# Editing a minibinder against a Leptospira hemerythrin-like protein

The target is a hemerythrin-like domain-containing protein from Leptospira.

Target sequence: MQTQVYKKQNEVLKRLVIELIRILRTDSVTNRVSEVLDILATVNAKLNEHLMTESSLILLELLPEEKLLGEEFEFCTKLNRNELKNRFRQYITMWSLPSLILERPSSFVNDSNEQMDWLYIRLQCEIEHLFPILNNSFVVSEKIG

Starting binder: MPSPPPTPEEVKRLFRKAKELFPDNPEQAREVLEEALEVMSNPERRKLLREVIEELEEAIRED

This is the structural model for those sequences.
């Protein structure tokens, strides 16, 4: 139940990340500042919700069950949930003023690409390495442990 | 002094109890998670639990 919510949250976040990456690749980010900031606010809210869901699954499905964690799990969770939230919040706060984005668009694009790349890698890692462990009753076909 | 380690079901009850306590009783939830931490021996699992405890403490401070 909770694991299907987690998976759907992952899918939603990936779509938003892909949309942002597409916008950032265009030379027109300065024409879309308000749209980009709205999407970033949505990503921030959904990321926080998603990481709370992850914490709940860790509490209920991972920690009690004595499951093997493995090095891929450690790689995916190298930054803990608080560190991920704080990192993204700091980035959002830095660029919270549209005038700063208009003044320094190349810096915004560079910072934004770094954040989107990291987030996408984390989200992909979740599906490949975390979700199978958190979802005892379901094994993804490309992953046989 | 050494008692048998708690069963997975006993540990799972502590985590579920903490989750149910959090909305209204965050300090009690933290205490239950600290209790779970005391009985766990796996370093990686202890690290994960400490992270969850830190998340709970941060939520308490925001109130």
């Amino acid at each position: 139940m909770q694991t299907q919510v987690y998976k759907k949250q992952n899918e939603v976040l990936k779509r938003l990340v892909i949309e942002l990456i597409r916008i950032l690749r265009t030379d027109s980010v300065t024409n879309r500042v308000s749209e980009v900031l709205d999407i970033l606010a949505t990503v921030n809210a959904k990321l926080n919700e998603h990481l709370m869901t992850e914490s709940s699954l860790i509490l209920l499905e991972l920690l009690p069950e004595e499951k093997l964690l493995g090095e891929e799990f450690e790689f995916c969770t190298k930054l803990n949930r608080n560190e991920l939230k704080n990192r993204f919040r700091q980035y959002i706060t830095m660029w919270s003023l549209p005038s700063l984005i208009l003044e320094r668009p190349s810096s915004f694009v560079n910072d934004s690409n770094e954040q989107m790349d990291w987030l996408y890698i984390r989200l992909q890692c979740e599906i490949e390495h975390l979700f199978p462990i958190l979802n005892n009753s379901f094994v993804v076909s490309e992953k046989i442990g | 002094m050494p008692s048998p380690p708690p069963t997975p079901e006993e540990v799972k009850r502590l985590f579920r109890k903490a989750k149910e306590l959090f909305p209204d009783n965050p300090e009690q939830a933290r205490e239950v998670l600290e209790e779970a931490l005391e009985v766990m021996s796996n370093p990686e699992r202890r690290k994960l639990l400490r992270e969850v405890i830190e998340e709970l403490e941060e939520a308490i401070r925001e109130d």

Every structure and binding change here is a computational prediction, not a measurement.

## Candidate 1

The first edits to the binder are V52->M/E55->L, both in helix 3. V52 rests against target L59, while E55 hydrogen-bonds to target S55, contacts N82 and forms a salt bridge with R81. Bottom line on this pair: poorer predicted binding. The binder gets no reliable placement, so contacts cannot explain the loss. The starting design remains the current lead.

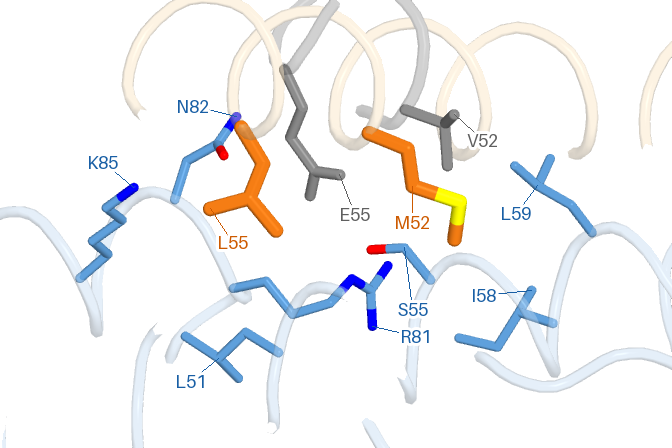
E55->L and V52->M, with old side chains gray, new ones orange, and target residues including S55, L59 and R81 blue. Throughout, dashed lines are the polar contacts of just the one model drawn; only those that persist from model to model count as bonds in the text.

## Candidate 2

E44->D/E51->K/E55->P changes three helix 3 glutamates. E44 sits near the like-charged target E74, and both E51 and E55 pair with target R81. Following these edits, the binder is predicted to bind more weakly. No dependable pose emerges. Lysine could repel R81 and proline could distort the helix, but neither effect is isolated.

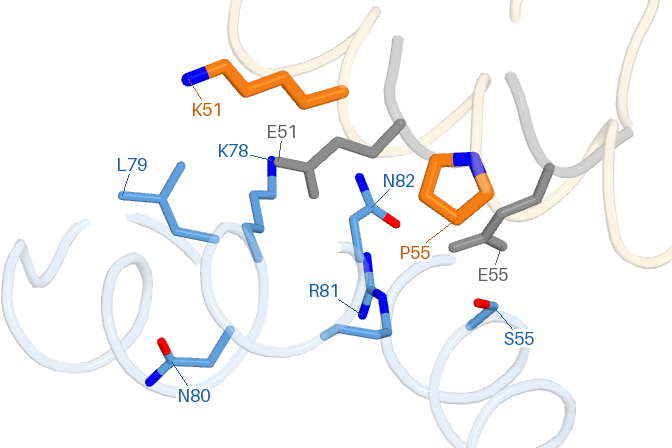
E55->P and E51->K beside target S55, N80, R81 and N82.

## Candidate 3

Next comes F15->L/P23->I/E55->M. In helix 1, F15 lies against target L59, L63 and P64, and P23 has no steady partner. E55 holds its polar links to target S55 and R81. The predicted effect on binding is strongly favorable, and this becomes the current lead.

L15 keeps the same neighbors, and I23 grazes target M52. M55 nestles among target L51, M52, R81 and N82, with a backbone hydrogen bond to N82. Binder K12, K19 and F22 also gain contacts. Methionine plausibly suits the nonpolar L51/M52 patch, though the three edits share the credit.

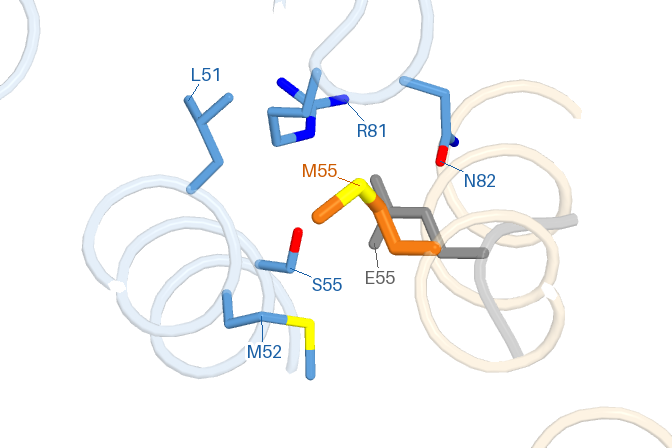
E55->M among target L51, M52, S55, R81 and N82.

## Candidate 4

L15->F/I23->P restores two starting residues while keeping M55. L15 contacts target L59, L63 and P64, and I23 just reaches target M52. Where these edits are made, modelled affinity drops sharply, and the binder's position becomes uncertain. M55 alone therefore seems insufficient: L15, I23 or both matter, perhaps through fit or the shape of helix 1.

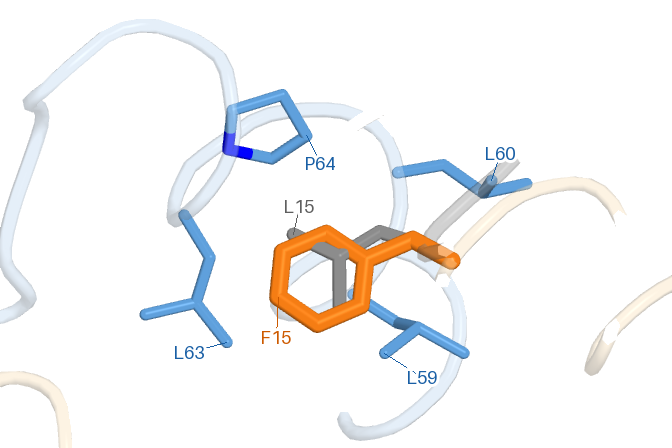
L15->F near target L59, L60, L63 and P64.

## Candidate 5

E27->R/E44->A/V52->F spans helices 2 and 3. E27 has no steady target contact, E44 is near target E74, and V52 touches target S55 and L59. Bottom line on this set: much poorer predicted binding.

R27 and A44 make no lasting contacts, and F52 adds target I58. Meanwhile binder L48 loses I58, and binder K12 loses its salt bridge to target E66. These mixed shifts do not single out a responsible edit.

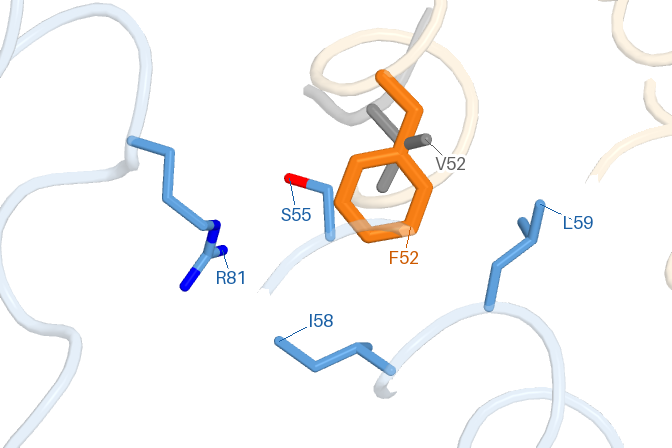
V52->F with target S55, I58, L59 and R81.

## Candidate 6

This one is L15->W/K19->G/S41->E. L15 sits on target L59, L63 and P64. K19 hydrogen-bonds to target Q2 and lies along S56 and L60, while binder loop residue S41 brushes target E65. Following these edits, the binder is expected to bind far more weakly.

W15 loses target L59, G19 makes only faint contacts, and E41 has no steady ones. Tryptophan may be too bulky at position 15, although the other edits confound that reading.

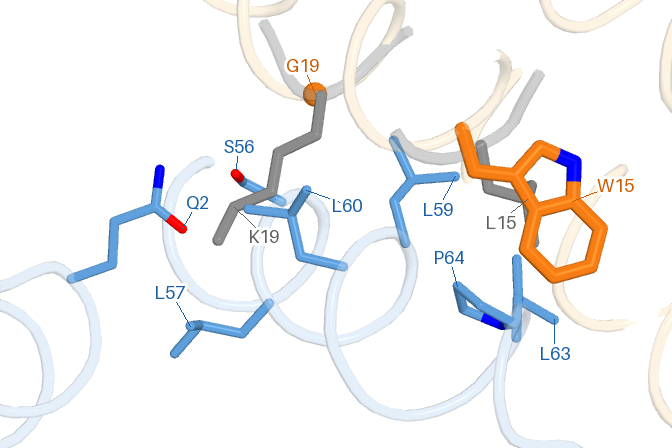
L15->W and K19->G near target Q2, S56, L59, L63 and P64.

## Candidate 7

K19->H/E44->N/M55->Q replaces the lysine by target Q2, S56 and L60, the glutamate near target E74, and the methionine against target L51 and M52. The computed effect on binding is detrimental.

H19 hydrogen-bonds to target S56, and N44 skims E74. Q55 hydrogen-bonds to target S55, R81 and the L51 backbone. Extra hydrogen bonds bring no net gain here, possibly because burying polar groups means stripping away their water.

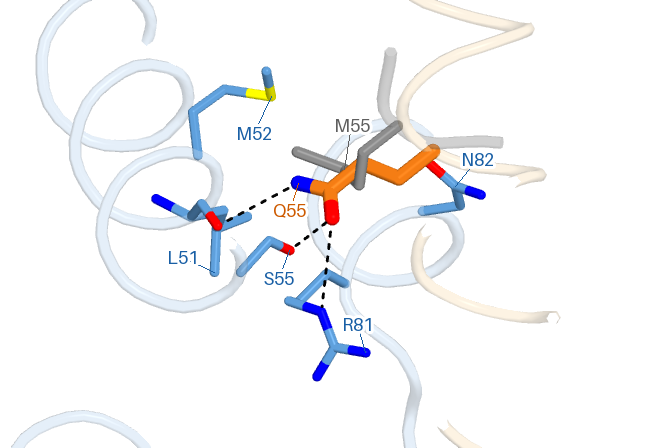
M55->Q among target L51, M52, S55, R81 and N82.

## Candidate 8

Now take K12->N/M40->N/E62->W. K12 touches target P64 and pairs with E66, and binder loop residue M40 grazes target L63 and E65. E62, at the end of helix 3, forms salt bridges with target K85 and R89. Where these edits are made, predicted affinity slips.

N12 hydrogen-bonds to target E66 and the E65 backbone, N40 only brushes E65, and W62 leans on R89. The lost charge pairs may contribute, as may binder L15 coming off target L59.

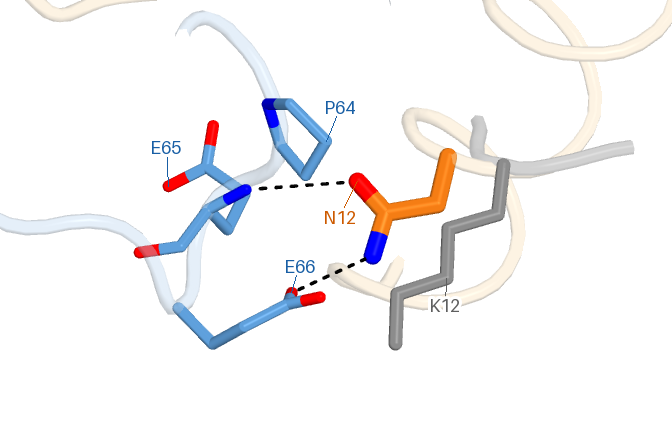
K12->N beside target P64, E65 and E66.

## Candidate 9

In K19->R/L56->F/A59->G, K19 starts out against target Q2, S56 and L60. Binder A59 contacts target M52, which binder L56 touches only lightly. Bottom line on the trio: much poorer computed binding.

R19 keeps only target L60, F56 spreads over target M52, S55 and L59, and G59 hardly reaches M52. Binder F22 loses M52 and S55, which suggests that the new ring competes for its space. Glycine may also loosen helix 3.

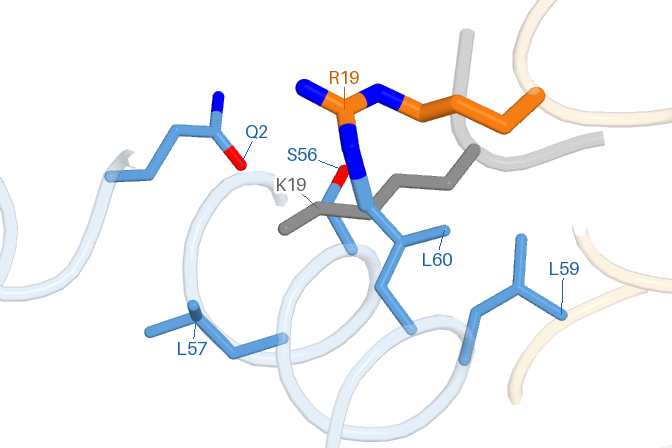
K19->R near target Q2, S56 and L60.

## Candidate 10

E51->K/E54->F alters two helix 3 acids. E51 contacts target N80, pairs with R81 and makes a backbone hydrogen bond to N82, which binder E54 also touches. Following these edits, the binder is predicted to bind far more weakly, with no trustworthy placement. Charge reversal beside R81 is a likely cause, as in candidate 2, but again it is not tested alone.

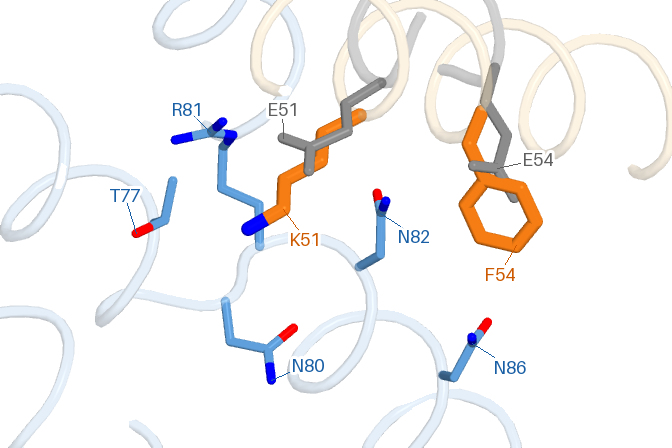
E51->K and E54->F beside target N80, R81, N82 and N86.

## Candidate 11

The edits here are L15->F/L49->V/E58->D. L15 and L49 both lean on target L63, and E58 lightly touches target N82, K85 and R89. The predicted effect on binding is strongly detrimental.

F15 retains the leucine's partners, V49 scarcely reaches L63, and D58 stays peripheral. Binder L48 also loses target I58. Looser hydrophobic packing could be the cause, though the contacts show no clear fault in F15.

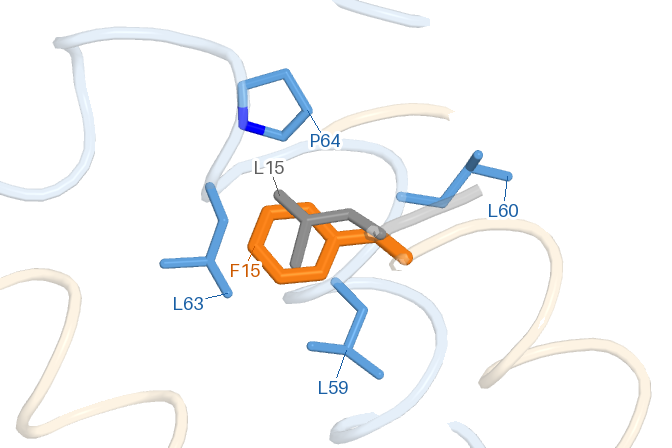
L15->F against target L59, L63 and P64.

## Candidate 12

L15->M/L48->P/E62->H changes the leucine by target L59, L63 and P64, the helix 3 leucine on target I58, L63 and F73, and the glutamate paired with target K85 and R89. Where these edits are made, expected affinity falls steeply. No convincing complex forms. Proline is the natural suspect, since it lacks the backbone NH that helical hydrogen bonding uses.

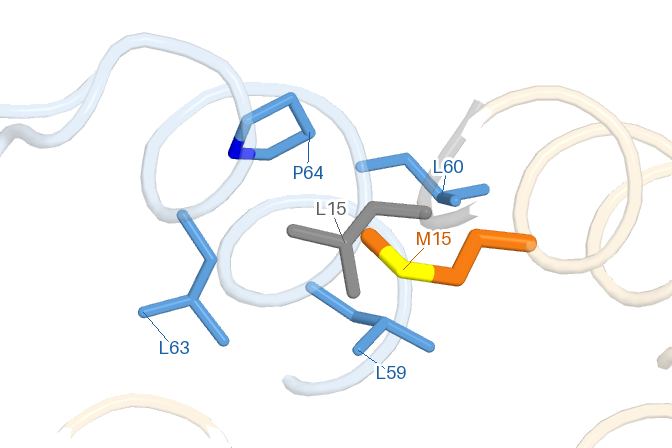
L15->M near target L59, L60, L63 and P64.

## Candidate 13

K19->W/F22->T stays within helix 1. K19 reaches target Q2, S56 and L60, and F22 covers target M52, S55, S56 and L59. Bottom line on these two: much poorer modelled binding.

T22 has no steady contact, while W19 takes over target M52, S56 and L59. An aromatic ring supplied from one helical turn away apparently does not substitute for F22.

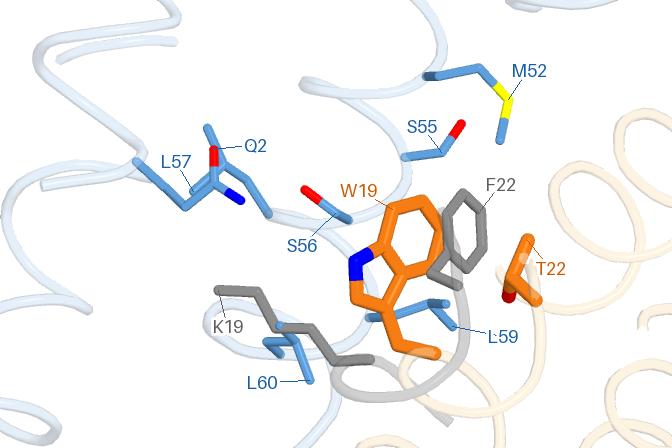
K19->W and F22->T with target M52, S55, S56, L59 and L60.

## Candidate 14

E54->Q/E62->Q swaps two acids for their amides. E54 rests on target N82, and E62 pairs with target K85 and R89. Following these edits, the binder is predicted to bind about as strongly as before, and the current lead stays.

Q54 keeps N82, while Q62 only brushes its two partners. Those salt bridges seem dispensable, perhaps because water screens them.

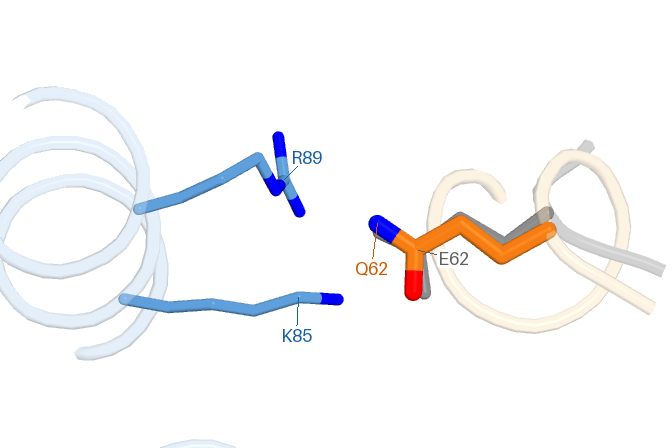
E62->Q beside target K85 and R89.

## Candidate 15

With L15->M/E51->D/M55->D, the outgoing residues are L15 by target L63 and P64, E51 paired with target R81, and M55 on target L51 and M52. The computed effect on binding is strongly detrimental, and the pose is unresolved. Aspartate may be too short at position 51 and too polar for the patch facing position 55.

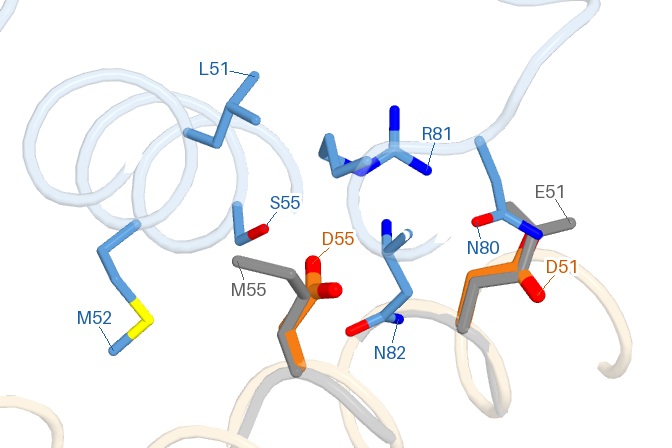
M55->D and E51->D, laid onto the earlier design's pose, near target L51, M52, R81 and N82.

## Candidate 16

K19->G/V52->F shrinks one side chain and enlarges another. K19 contacts target Q2, S56 and L60, and V52 touches target S55 and L59. Where these edits are made, predicted affinity climbs sharply, making this the current lead.

G19 forms a backbone hydrogen bond to target S56, and F52 spans target S55, I58, L59 and R81. Binder R16 gains a salt bridge with target E65, and binder I23 reaches S56. Removing the lysine may let helix 1 settle closer while the ring fills space by helix 3. Each edit appeared in a much weaker set (candidates 5 and 6), so either they need each other or their earlier companions did the harm.

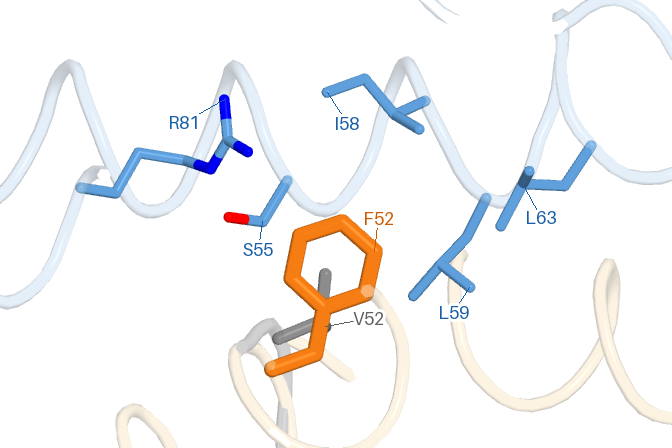
V52->F among target S55, I58, L59, L63 and R81.

## Candidate 17

Next is A18->E/F22->Y/L49->P. A18 and L49 both graze target L59, and F22 covers target M52, S55, S56 and L59. Bottom line on this combination: much poorer predicted binding.

There is no reliable pose to inspect. A charge beside L59, an added hydroxyl in a snug site and a proline in helix 3 are all plausible liabilities.

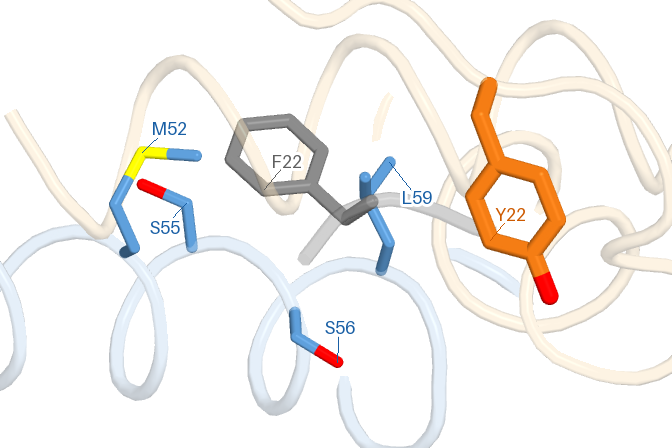
F22->Y, laid onto the earlier design's pose, with target M52, S55, S56 and L59.

## Candidate 18

G19->A/F52->V/D63->A changes the glycine bonded to target S56, the ring on target S55, I58, L59 and R81, and a terminal residue with no steady contact. Following these edits, the binder is expected to bind more weakly.

A19 touches target L59 and L60 but lacks the hydrogen bond, V52 reaches only S55 and L59, and A63 stays free. Binder I23 also loses target S56. The cost probably lies at position 19, position 52 or both.

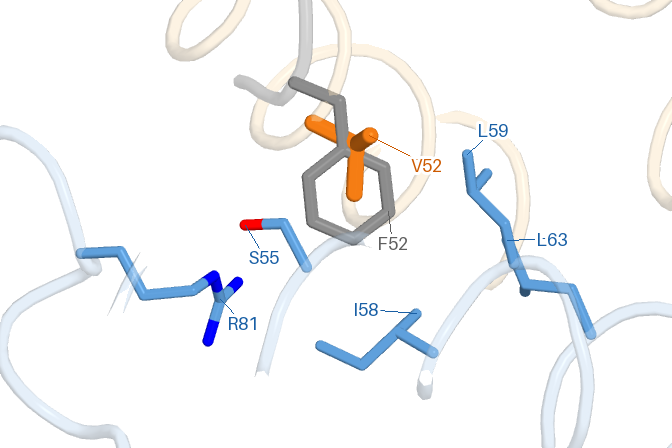
F52->V with target S55, I58, L59 and R81.

## Candidate 19

F22->D/F52->V replaces two binder rings that share target S55 and L59. The predicted effect on binding is strongly detrimental, and the binder finds no settled position. Since V52 allows a defined pose in candidate 18, the likelier main cause is putting a charge where F22 covered target M52 and L59.

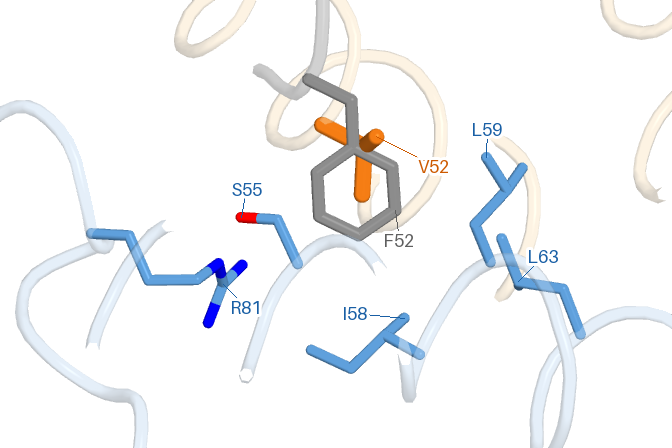
F52->V near target S55, I58, L59, L63 and R81.

## The resulting design and what the target wants

The best design is candidate 16, which carries F15->L/K19->G/P23->I/V52->F/E55->M and is predicted to bind far better than the start.

Final binder: MPSPPPTPEEVKRLLRKAGELFIDNPEQAREVLEEALEVMSNPERRKLLREFIEMLEEAIRED

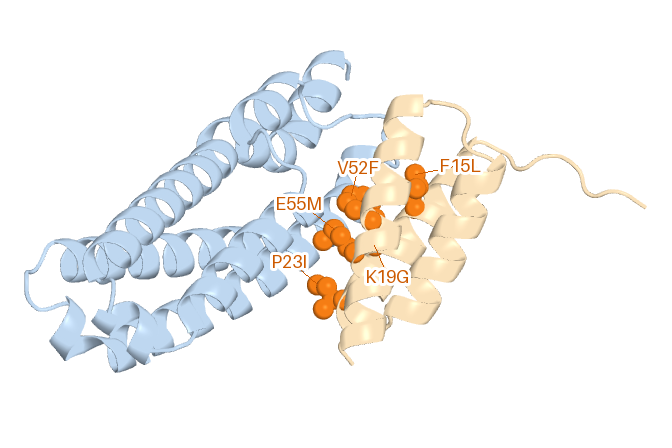
The whole final complex, with the target pale blue, the binder pale orange, and side chains that differ from the start as orange spheres.

The predictions favor nonpolar coverage of the target stretch from L51 to P64. On the binder, that means phenylalanines at 22 and 52 around target S55 and L59, methionine at 55 against target L51 and M52, isoleucine at 23 by target M52, and leucines at 15 and 48 on target L63. Alongside F52, glycine at 19 is favored, with its backbone bonding to target S56. These preferences come from grouped edits, so individual contributions remain inferred.

Around that core, the favored design keeps binder E51 paired with target R81, R16 with target E65, and R45 bonded to the target L63 backbone. The charges at binder 54 and 62 appear optional. The predictions argue against prolines within helix 3, aromatic residues at 15 or 56, small polar residues at 22, lysine at 51, and aspartate or glutamine at 55.